# Recognition of a carrier domain by a nanobody

A protein surface that mixes exposed hydrocarbon with charged groups poses a double problem: a partner must cover the nonpolar side chains without stranding charges away from water. The carrier domain-containing protein from Verrucomicrobiales presented such a surface to a 126-residue nanobody.

Target sequence: MNVTQTVLEFFDSRGGLPGSTEQEKLACAYLDAKVIDSMGIIDMISHFEDTFGIRFEADDMQSEEFQTVGGLVQVIEKLRAAA

Starting nanobody: EVQLQASGGGLVQAGGSLRLSCAASGRISRLFFMAWFRQAPGKEREFVTAIVWFIPGISYTDSVKGRFTISRDNAKNTVYLEMNSLKPEDTAVYYCATVSSTSAGGFYRQDAYDYWGQGTQVTVSS

Structure prediction before any mutation:
């Protein structure tokens, strides 16, 4: 399962990300840019945990990586590899 | 070893407001979700709202959306529930709960939570 595509599709279903290229979309600070509301963030956590069979931890959520779409992909890939 | 202390309950007329507090102490550096549940007399404990401790994630049960607001003060390790436009149906003991690991299922399930406060009574008179 392609993590990058799945994450981008999640955001597309909720109004999309700013940017015209994949690189620009991956650089998005989605927590700060009002791309997703507070209920959407909790849905996101649940969705990716179920989809990828992973569990986010507090340290993951506090990481610098978790603040951008591309970094979120990296966190998910790391957690999948450890599973 | 997380201790939760819920407070702020009371008796209020329908249409009134209350603010509940849930203060966390102990080994709190790894908290994940904080939630409010409520239990009316003769009913099962039901999910009301949850907040993710470190990022801006919030969820509300449908019956309280637009009336209740959950928030947190990380400096005080405290979560608040501001309840407005209260109805007699909101009468219950309100419990706060938290979990320090990700082993639990969805945030709306009471069995996902390892630590519970003792509860605070909210009574809304008609």
């Amino acid at each position: 399962m392609n993590v990058t595509q799945t994450v981008l599709e999640f955001f597309d279903s909720r109004g999309g990300l700013p940017g015209s290229t994949e690189q620009e979309k991956l650089a998005c600070a989605y927590l700060d840019a009002k791309v997703i509301d507070s209920m959407g963030i909790i849905d996101m956590i649940s969705h990716f945990e179920d989809t990828f069979g992973i569990r986010f931890e507090a340290d993951d959520m506090q990481s610098e990586e978790f603040q951008t779409v591309g970094g979120l992909v990296q966190v998910i890939e790391k957690l999948r590899a450890a599973a | 070893e997380v201790q939760l202390q819920a407070s702020g309950g009371g008796l209020v007329q329908a249409g009134g407001s209350l603010r509940l507090s849930c203060a966390a102490s102990g080994r709190i550096s790894r908290l994940f979700f904080m939630a409010w549940f409520r239990q009316a007399p003769g009913k099962e404990r039901e999910f009301v709202t949850a907040i993710v401790w470190f990022i801006p994630g919030i969820s509300y049960t449908d019956s309280v959306k637009g009336r209740f607001t959950i928030s947190r003060d990380n400096a005080k390790n405290t979560v608040y529930l501001e309840m407005n436009s209260l109805k007699p149906e909101d009468t219950a003991v309100y419990y706060c709960a938290t979990v320090s690991s990700t082993s639990a299922g969805g945030f709306y399930r009471q069995d996902a939570y390892d630590y519970w406060g003792q509860g605070t009574q909210v009574t809304v008179s008609s």

All structures and outcomes here were computed, so each verdict rests on a prediction and not on an assay. Residues are numbered sequentially along each chain, with no antibody numbering scheme.

The target's helices carried the nonpolar I41, I42, I45, M61 and F66, with D43, E49, R55, E57 and D59 supplying charge at the same site. Every substitution was made in the binder, and each mutant was compared with the parent sequence, meaning the best design up to that point.

## P56L

P56, in CDR2, rested against target I41. Were the binder to take on leucine here, the predicted result would be a loss of binding. The mutant could not be placed reliably on the target, but proline's ring may have helped to hold the loop in shape.

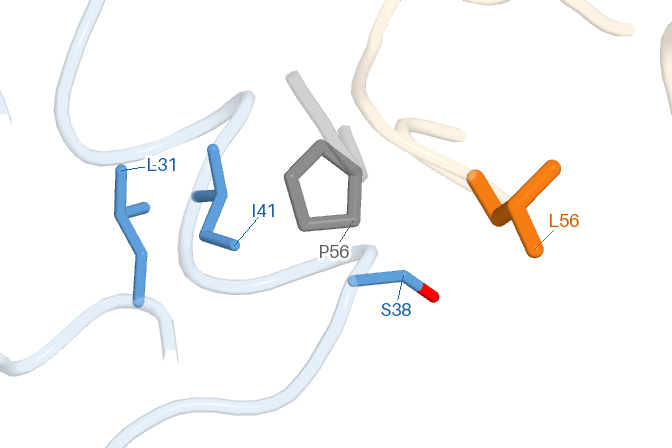
P56L overlaid on the parent's pose, with the old side chain gray, the new one orange and target L31, S38 and I41 blue. Here and below, any dashes link polar atoms that lie close in one sampled model; the text follows the consensus of the predictions, so the two can differ.

## S59V

S59 of CDR2 lay against target I42. In the presence of S59V, modelled binding appeared diminished. No dependable pose emerged; possibly the branched valine fitted less easily than serine, despite its nonpolar neighbour.

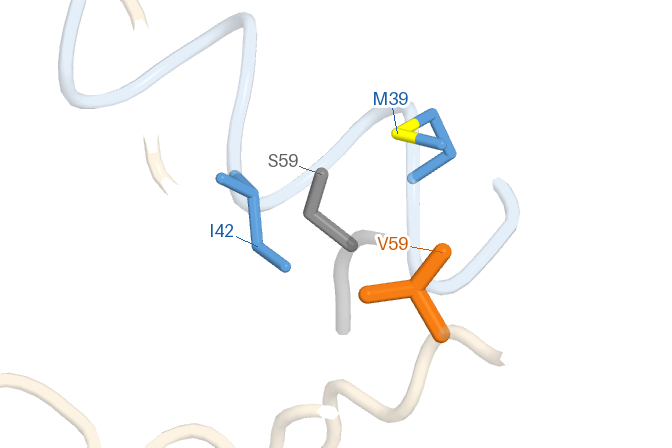
S59V beside target M39 and I42.

## F54V

The ring of F54, in CDR2, covered target A58 and Q62. In this model, F54V appeared to leave the binder about as good at binding as before, and it was not adopted. Its placement was uncertain, so the result only hinted that the ring was dispensable.

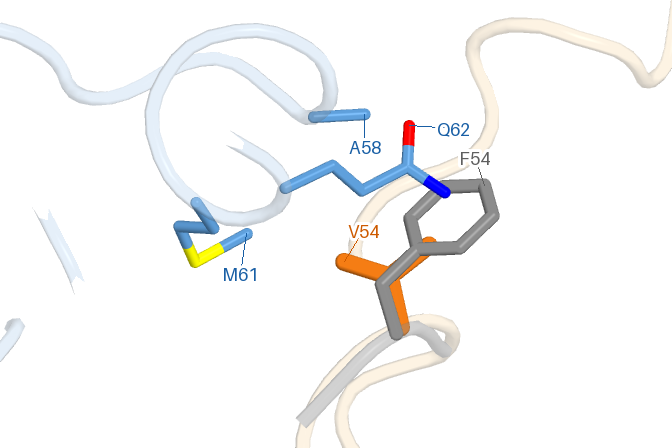
F54V with target A58, M61 and Q62.

## I55S

I55 reached from CDR2 to target I41, M61 and F66. What I55S produced was weaker predicted binding. The new contacts could not be established, but a small hydroxyl side chain would probably cover this hydrophobic cluster poorly.

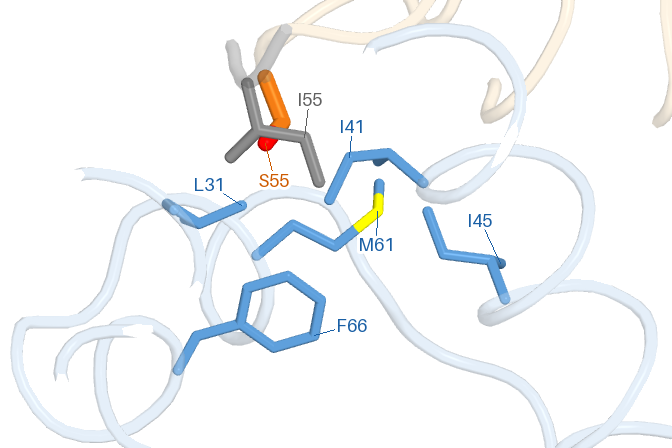
I55S among target L31, I41, I45, M61 and F66.

## F54P

Proline replaced the binder's F54, the contact for target A58 and Q62. The variant showed reduced binding in the prediction and had no well-defined pose. Since valine had been tolerated, proline's backbone restraint or missing amide hydrogen was a likelier cause than loss of the aromatic ring.

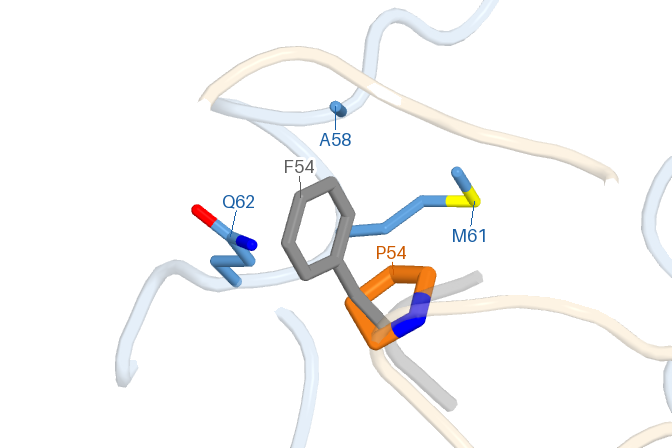
F54P with target A58, M61 and Q62.

## V52D

V52 of CDR2 touched target I42. Were aspartate to take its place, a loss of binding would be expected. No trustworthy complex was obtained, although stripping water from a carboxylate beside hydrocarbon was a plausible cost.

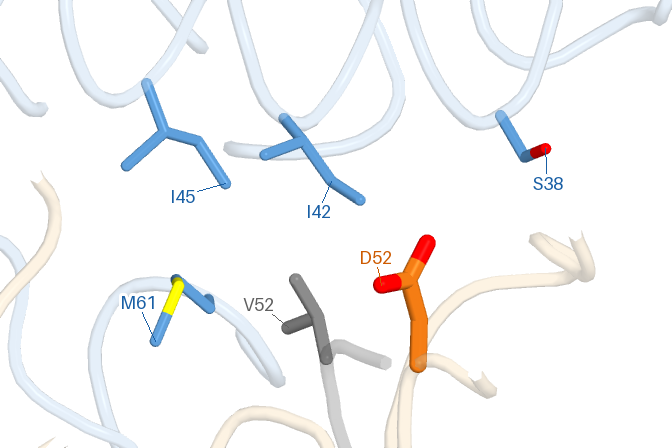
V52D near target S38, I42, I45 and M61.

## F107W

F107, in CDR3, also leaned on target I42. With F107W present, computed binding appeared essentially unaffected, and the parent sequence stood. Tryptophan kept that contact and extended to target S46, suggesting that there was room for a larger ring but little reward for it.

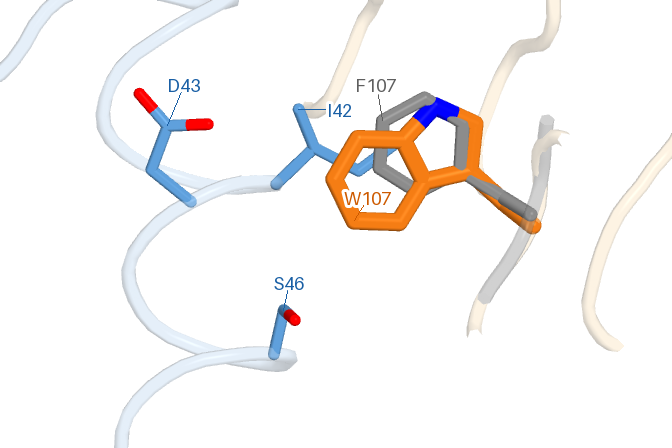
F107W facing target I42, D43 and S46.

## F107Y

F107Y added a hydroxyl to the same binder ring that met target I42. In this model, it appeared to leave the nanobody better at binding, and it entered the parent sequence. Tyrosine still lay against target I42 with no new partner, so the contacts did not explain the gain.

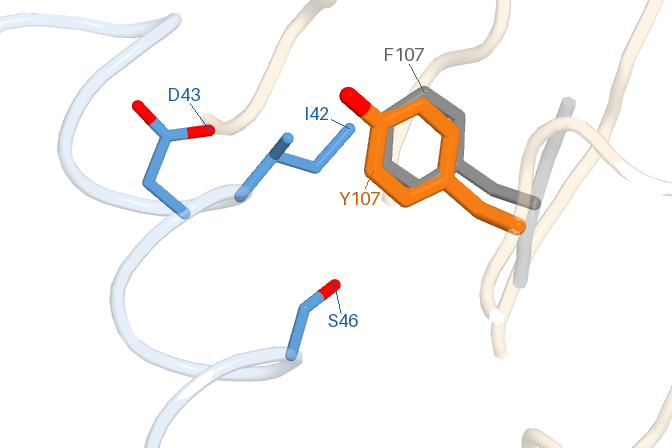
F107Y facing target I42, D43 and S46.

## S100T/T102D

In the new parent's CDR3, S100 grazed target E57 and A58, while T102 touched and hydrogen-bonded to target E49. What S100T/T102D produced was weaker modelled binding. The pose was unresolved. Aspartate may have been repelled by target E49, but neither substitution was tested alone.

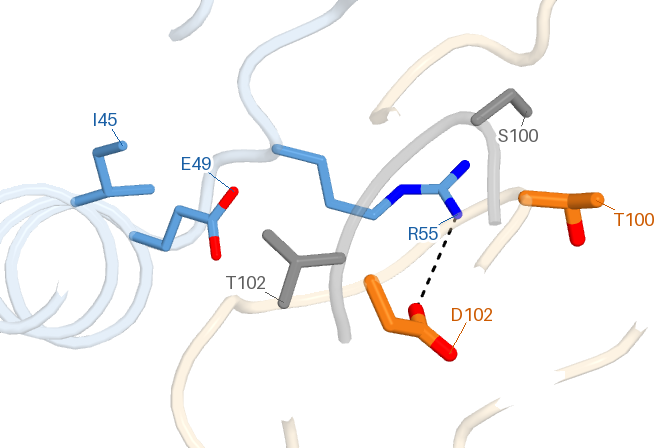
S100T/T102D with target I45, E49 and R55.

## G57P

G57 of CDR2 made only glancing contact with target S38, I41 and I42. The G57P variant showed greatly reduced predicted binding. It yielded no reliable structure, but glycine can adopt backbone angles forbidden to proline, and the loop may have needed them.

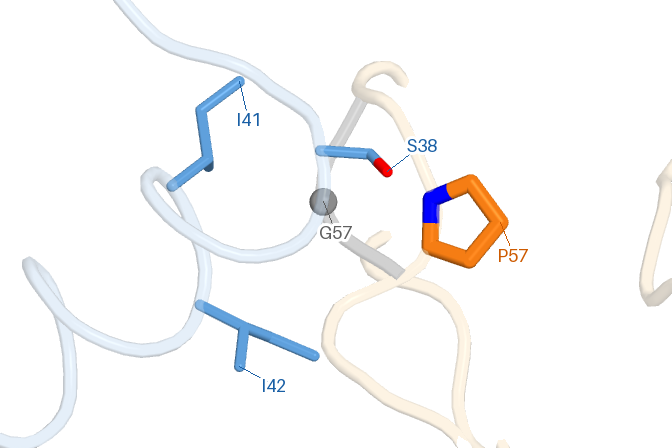
G57P superimposed on the parent's pose near target S38, I41 and I42.

## G57D

Aspartate replaced the same glycine at the fringe of target S38, I41 and I42. Were the binder to carry G57D, the computed result would be a loss of binding. Its position on the target was again uncertain. Losses with two such different residues suggested a need for glycine's small size or backbone freedom.

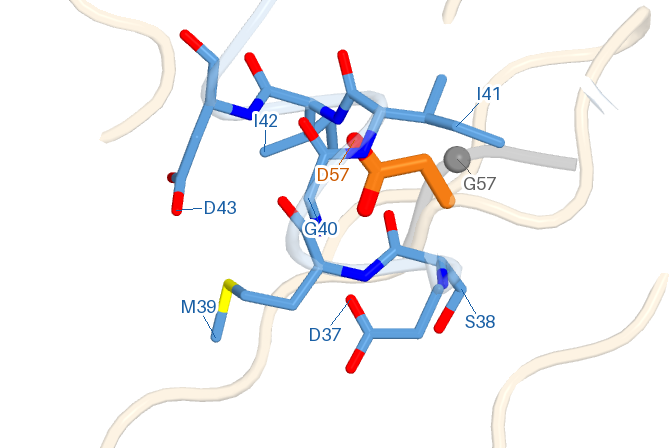
G57D laid onto the parent's pose beside target residues D37 through D43.

## F32K

F32, in CDR1, sat against target F56 and M61. In the presence of F32K, predicted binding appeared enhanced, and the substitution joined F107Y in the parent sequence.

Lysine retained the contact with target M61 and formed a salt bridge to target E49. Its methylene chain can cover a nonpolar surface while its tip pairs with an acid, which probably outweighed the nearby like charge of target R55.

The interface also shifted elsewhere. Binder F33 reached target I45, and binder Y107 touched and hydrogen-bonded to target D43. Binder I55, I58 and S59 lost their packing against target M61, S38 and I42, respectively, so the salt bridge was only part of the change.

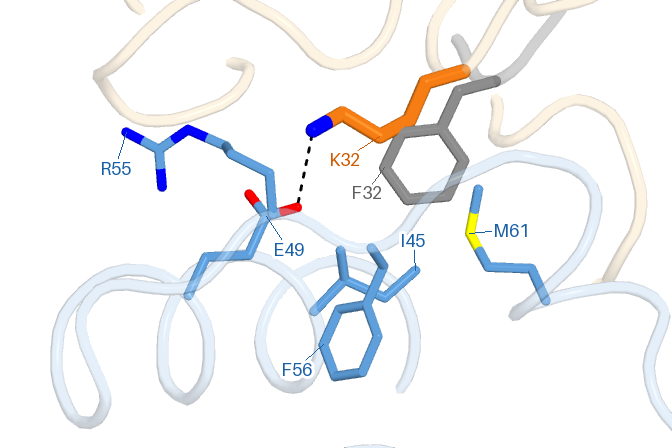
F32K among target I45, E49, R55, F56 and M61.

## G57T

Binder G57 still only brushed target S38, I41 and I42. In this model, G57T appeared to leave the nanobody far worse at binding. No credible pose was found. As with proline and aspartate, crowding or backbone strain seemed likely: a residue can matter while making little contact.

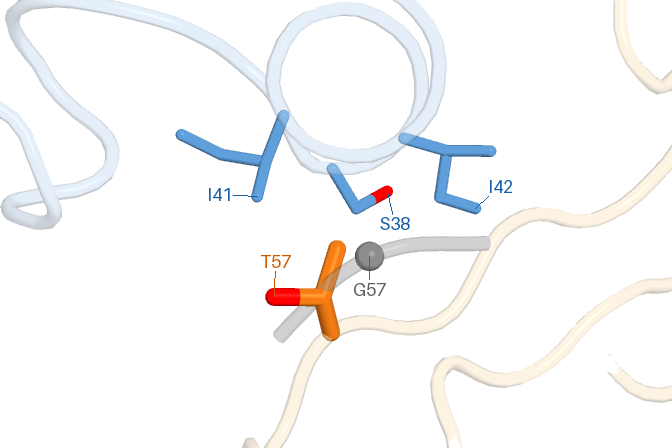
G57T near target S38, I41 and I42.

## S101R/S103F

S101 and S103 of CDR3 each skimmed target R55. What S101R/S103F produced was much weaker predicted binding. The contacts could not be assigned. Repulsion between arginines and the added bulk were both possible causes, and the double mutant did not separate them.

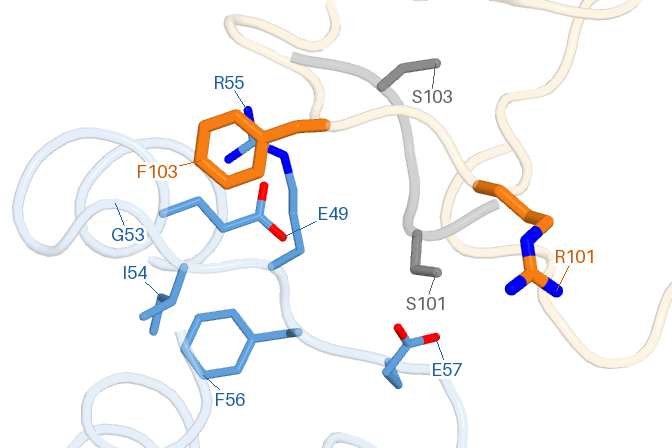
S101R/S103F overlaid on the parent's pose, with target residues including E49, R55 and E57.

## F33Y/T102S

F33 of CDR1 lay across target I42 and I45, whereas T102 of CDR3 by then had no persistent partner. The F33Y/T102S variant showed greatly improved computed binding and became the parent sequence.

Y33 kept the contact with target I42 but not I45, and S102 made a backbone hydrogen bond with target R55. Binder V52 and I55 both gained contact with target M61. Binder K32 was no longer close to target R55, and binder Y107 ceased packing against target D43 while keeping its hydrogen bond. Better coverage of the methionine and less charge repulsion may have contributed, but neither substitution could be credited separately.

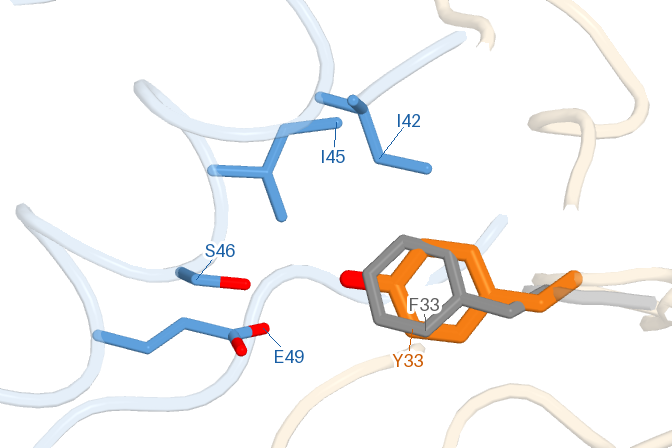
F33Y with target I42, I45, S46 and E49.

## V52F

Binder V52 now nestled among target I42, I45 and M61. Were it to become phenylalanine, the predicted result would be a large loss of binding. The ring touched the same residues, but binder I55 lost target I41, and binder S102 lost its hydrogen bond to target R55. The extra volume probably overfilled the space and displaced other contacts.

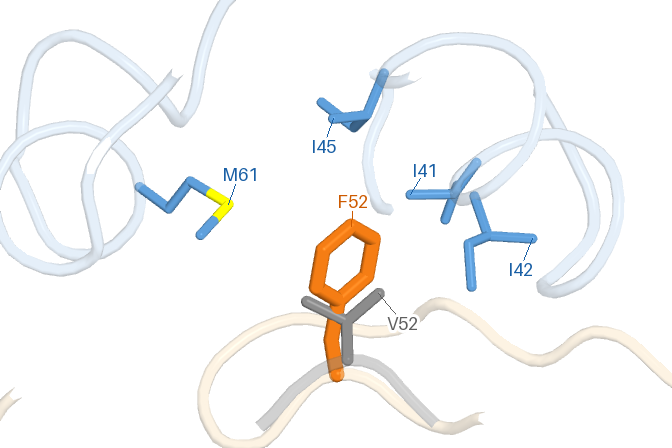
V52F among target I41, I42, I45 and M61.

## L31V/I58V

L31 of CDR1 scarcely met target A58, while I58 of CDR2 rested on target S38 and formed backbone-to-backbone hydrogen bonds with target S38 and M39. In the presence of L31V/I58V, modelled binding appeared diminished. V31 remained marginal, and V58 kept its interactions with target S38 but lost the bond to M39. The bond from binder S102 to target R55 also disappeared. Shorter side chains may have altered how the loops sat, though the share of each substitution was unknown.

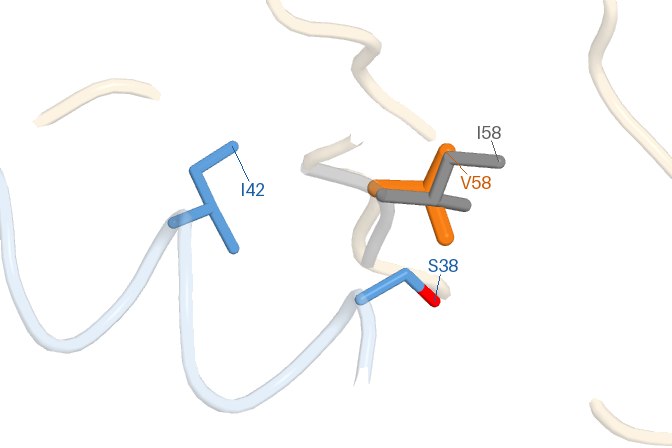
I58V beside target S38 and I42.

## The resulting interface

The best design carried F32K/F33Y/T102S/F107Y. It was predicted to bind far better than the starting nanobody, and its interface was modelled with confidence.

Final sequence: EVQLQASGGGLVQAGGSLRLSCAASGRISRLKYMAWFRQAPGKEREFVTAIVWFIPGISYTDSVKGRFTISRDNAKNTVYLEMNSLKPEDTAVYYCATVSSSSAGGYYRQDAYDYWGQGTQVTVSS

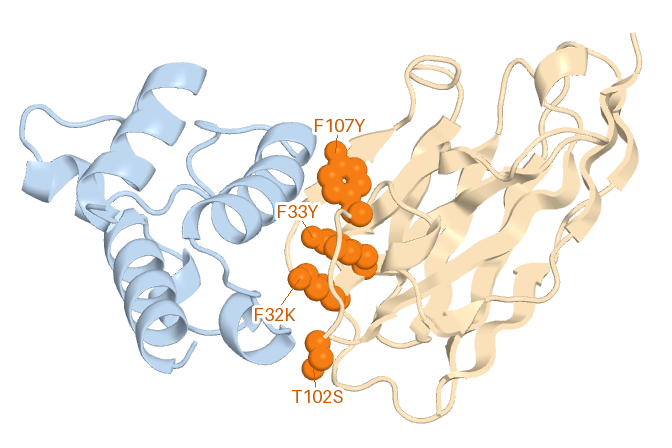
The whole final complex, with the target pale blue, the binder pale orange and side chains that differ from the start as orange spheres.

The predictions favored a closely fitted hydrophobic centre: a compact binder V52 against target I42, I45 and M61, and a nonpolar I55 against target I41, M61 and F66. Around these, CDR2 fared best with P56, G57 and S59 retained and with the I58 backbone paired to target S38 and M39. Binder position 54 accepted phenylalanine or valine, though valine's pose was uncertain.

Beyond this centre, they favored side chains that combined packing with a polar tip. Binder K32 touched target M61, paired with target E49 and hydrogen-bonded to the target F56 backbone. Binder Y107 covered target I42 and bonded to target D43. Binder Y33, also on target I42, was favored jointly with the small S102 at target R55. Binder R30 formed salt bridges with target E57 and D59, although it was never varied, and binder S101 hydrogen-bonded to target E57.

In the binder, the predictions argued against an acid or a large ring at 52, proline at 54, a small polar residue at 55 and every tested replacement for G57. They also disfavored shortening L31 and I58 together, as well as the paired CDR3 substitutions that brought like charge or bulk toward target E49 and R55.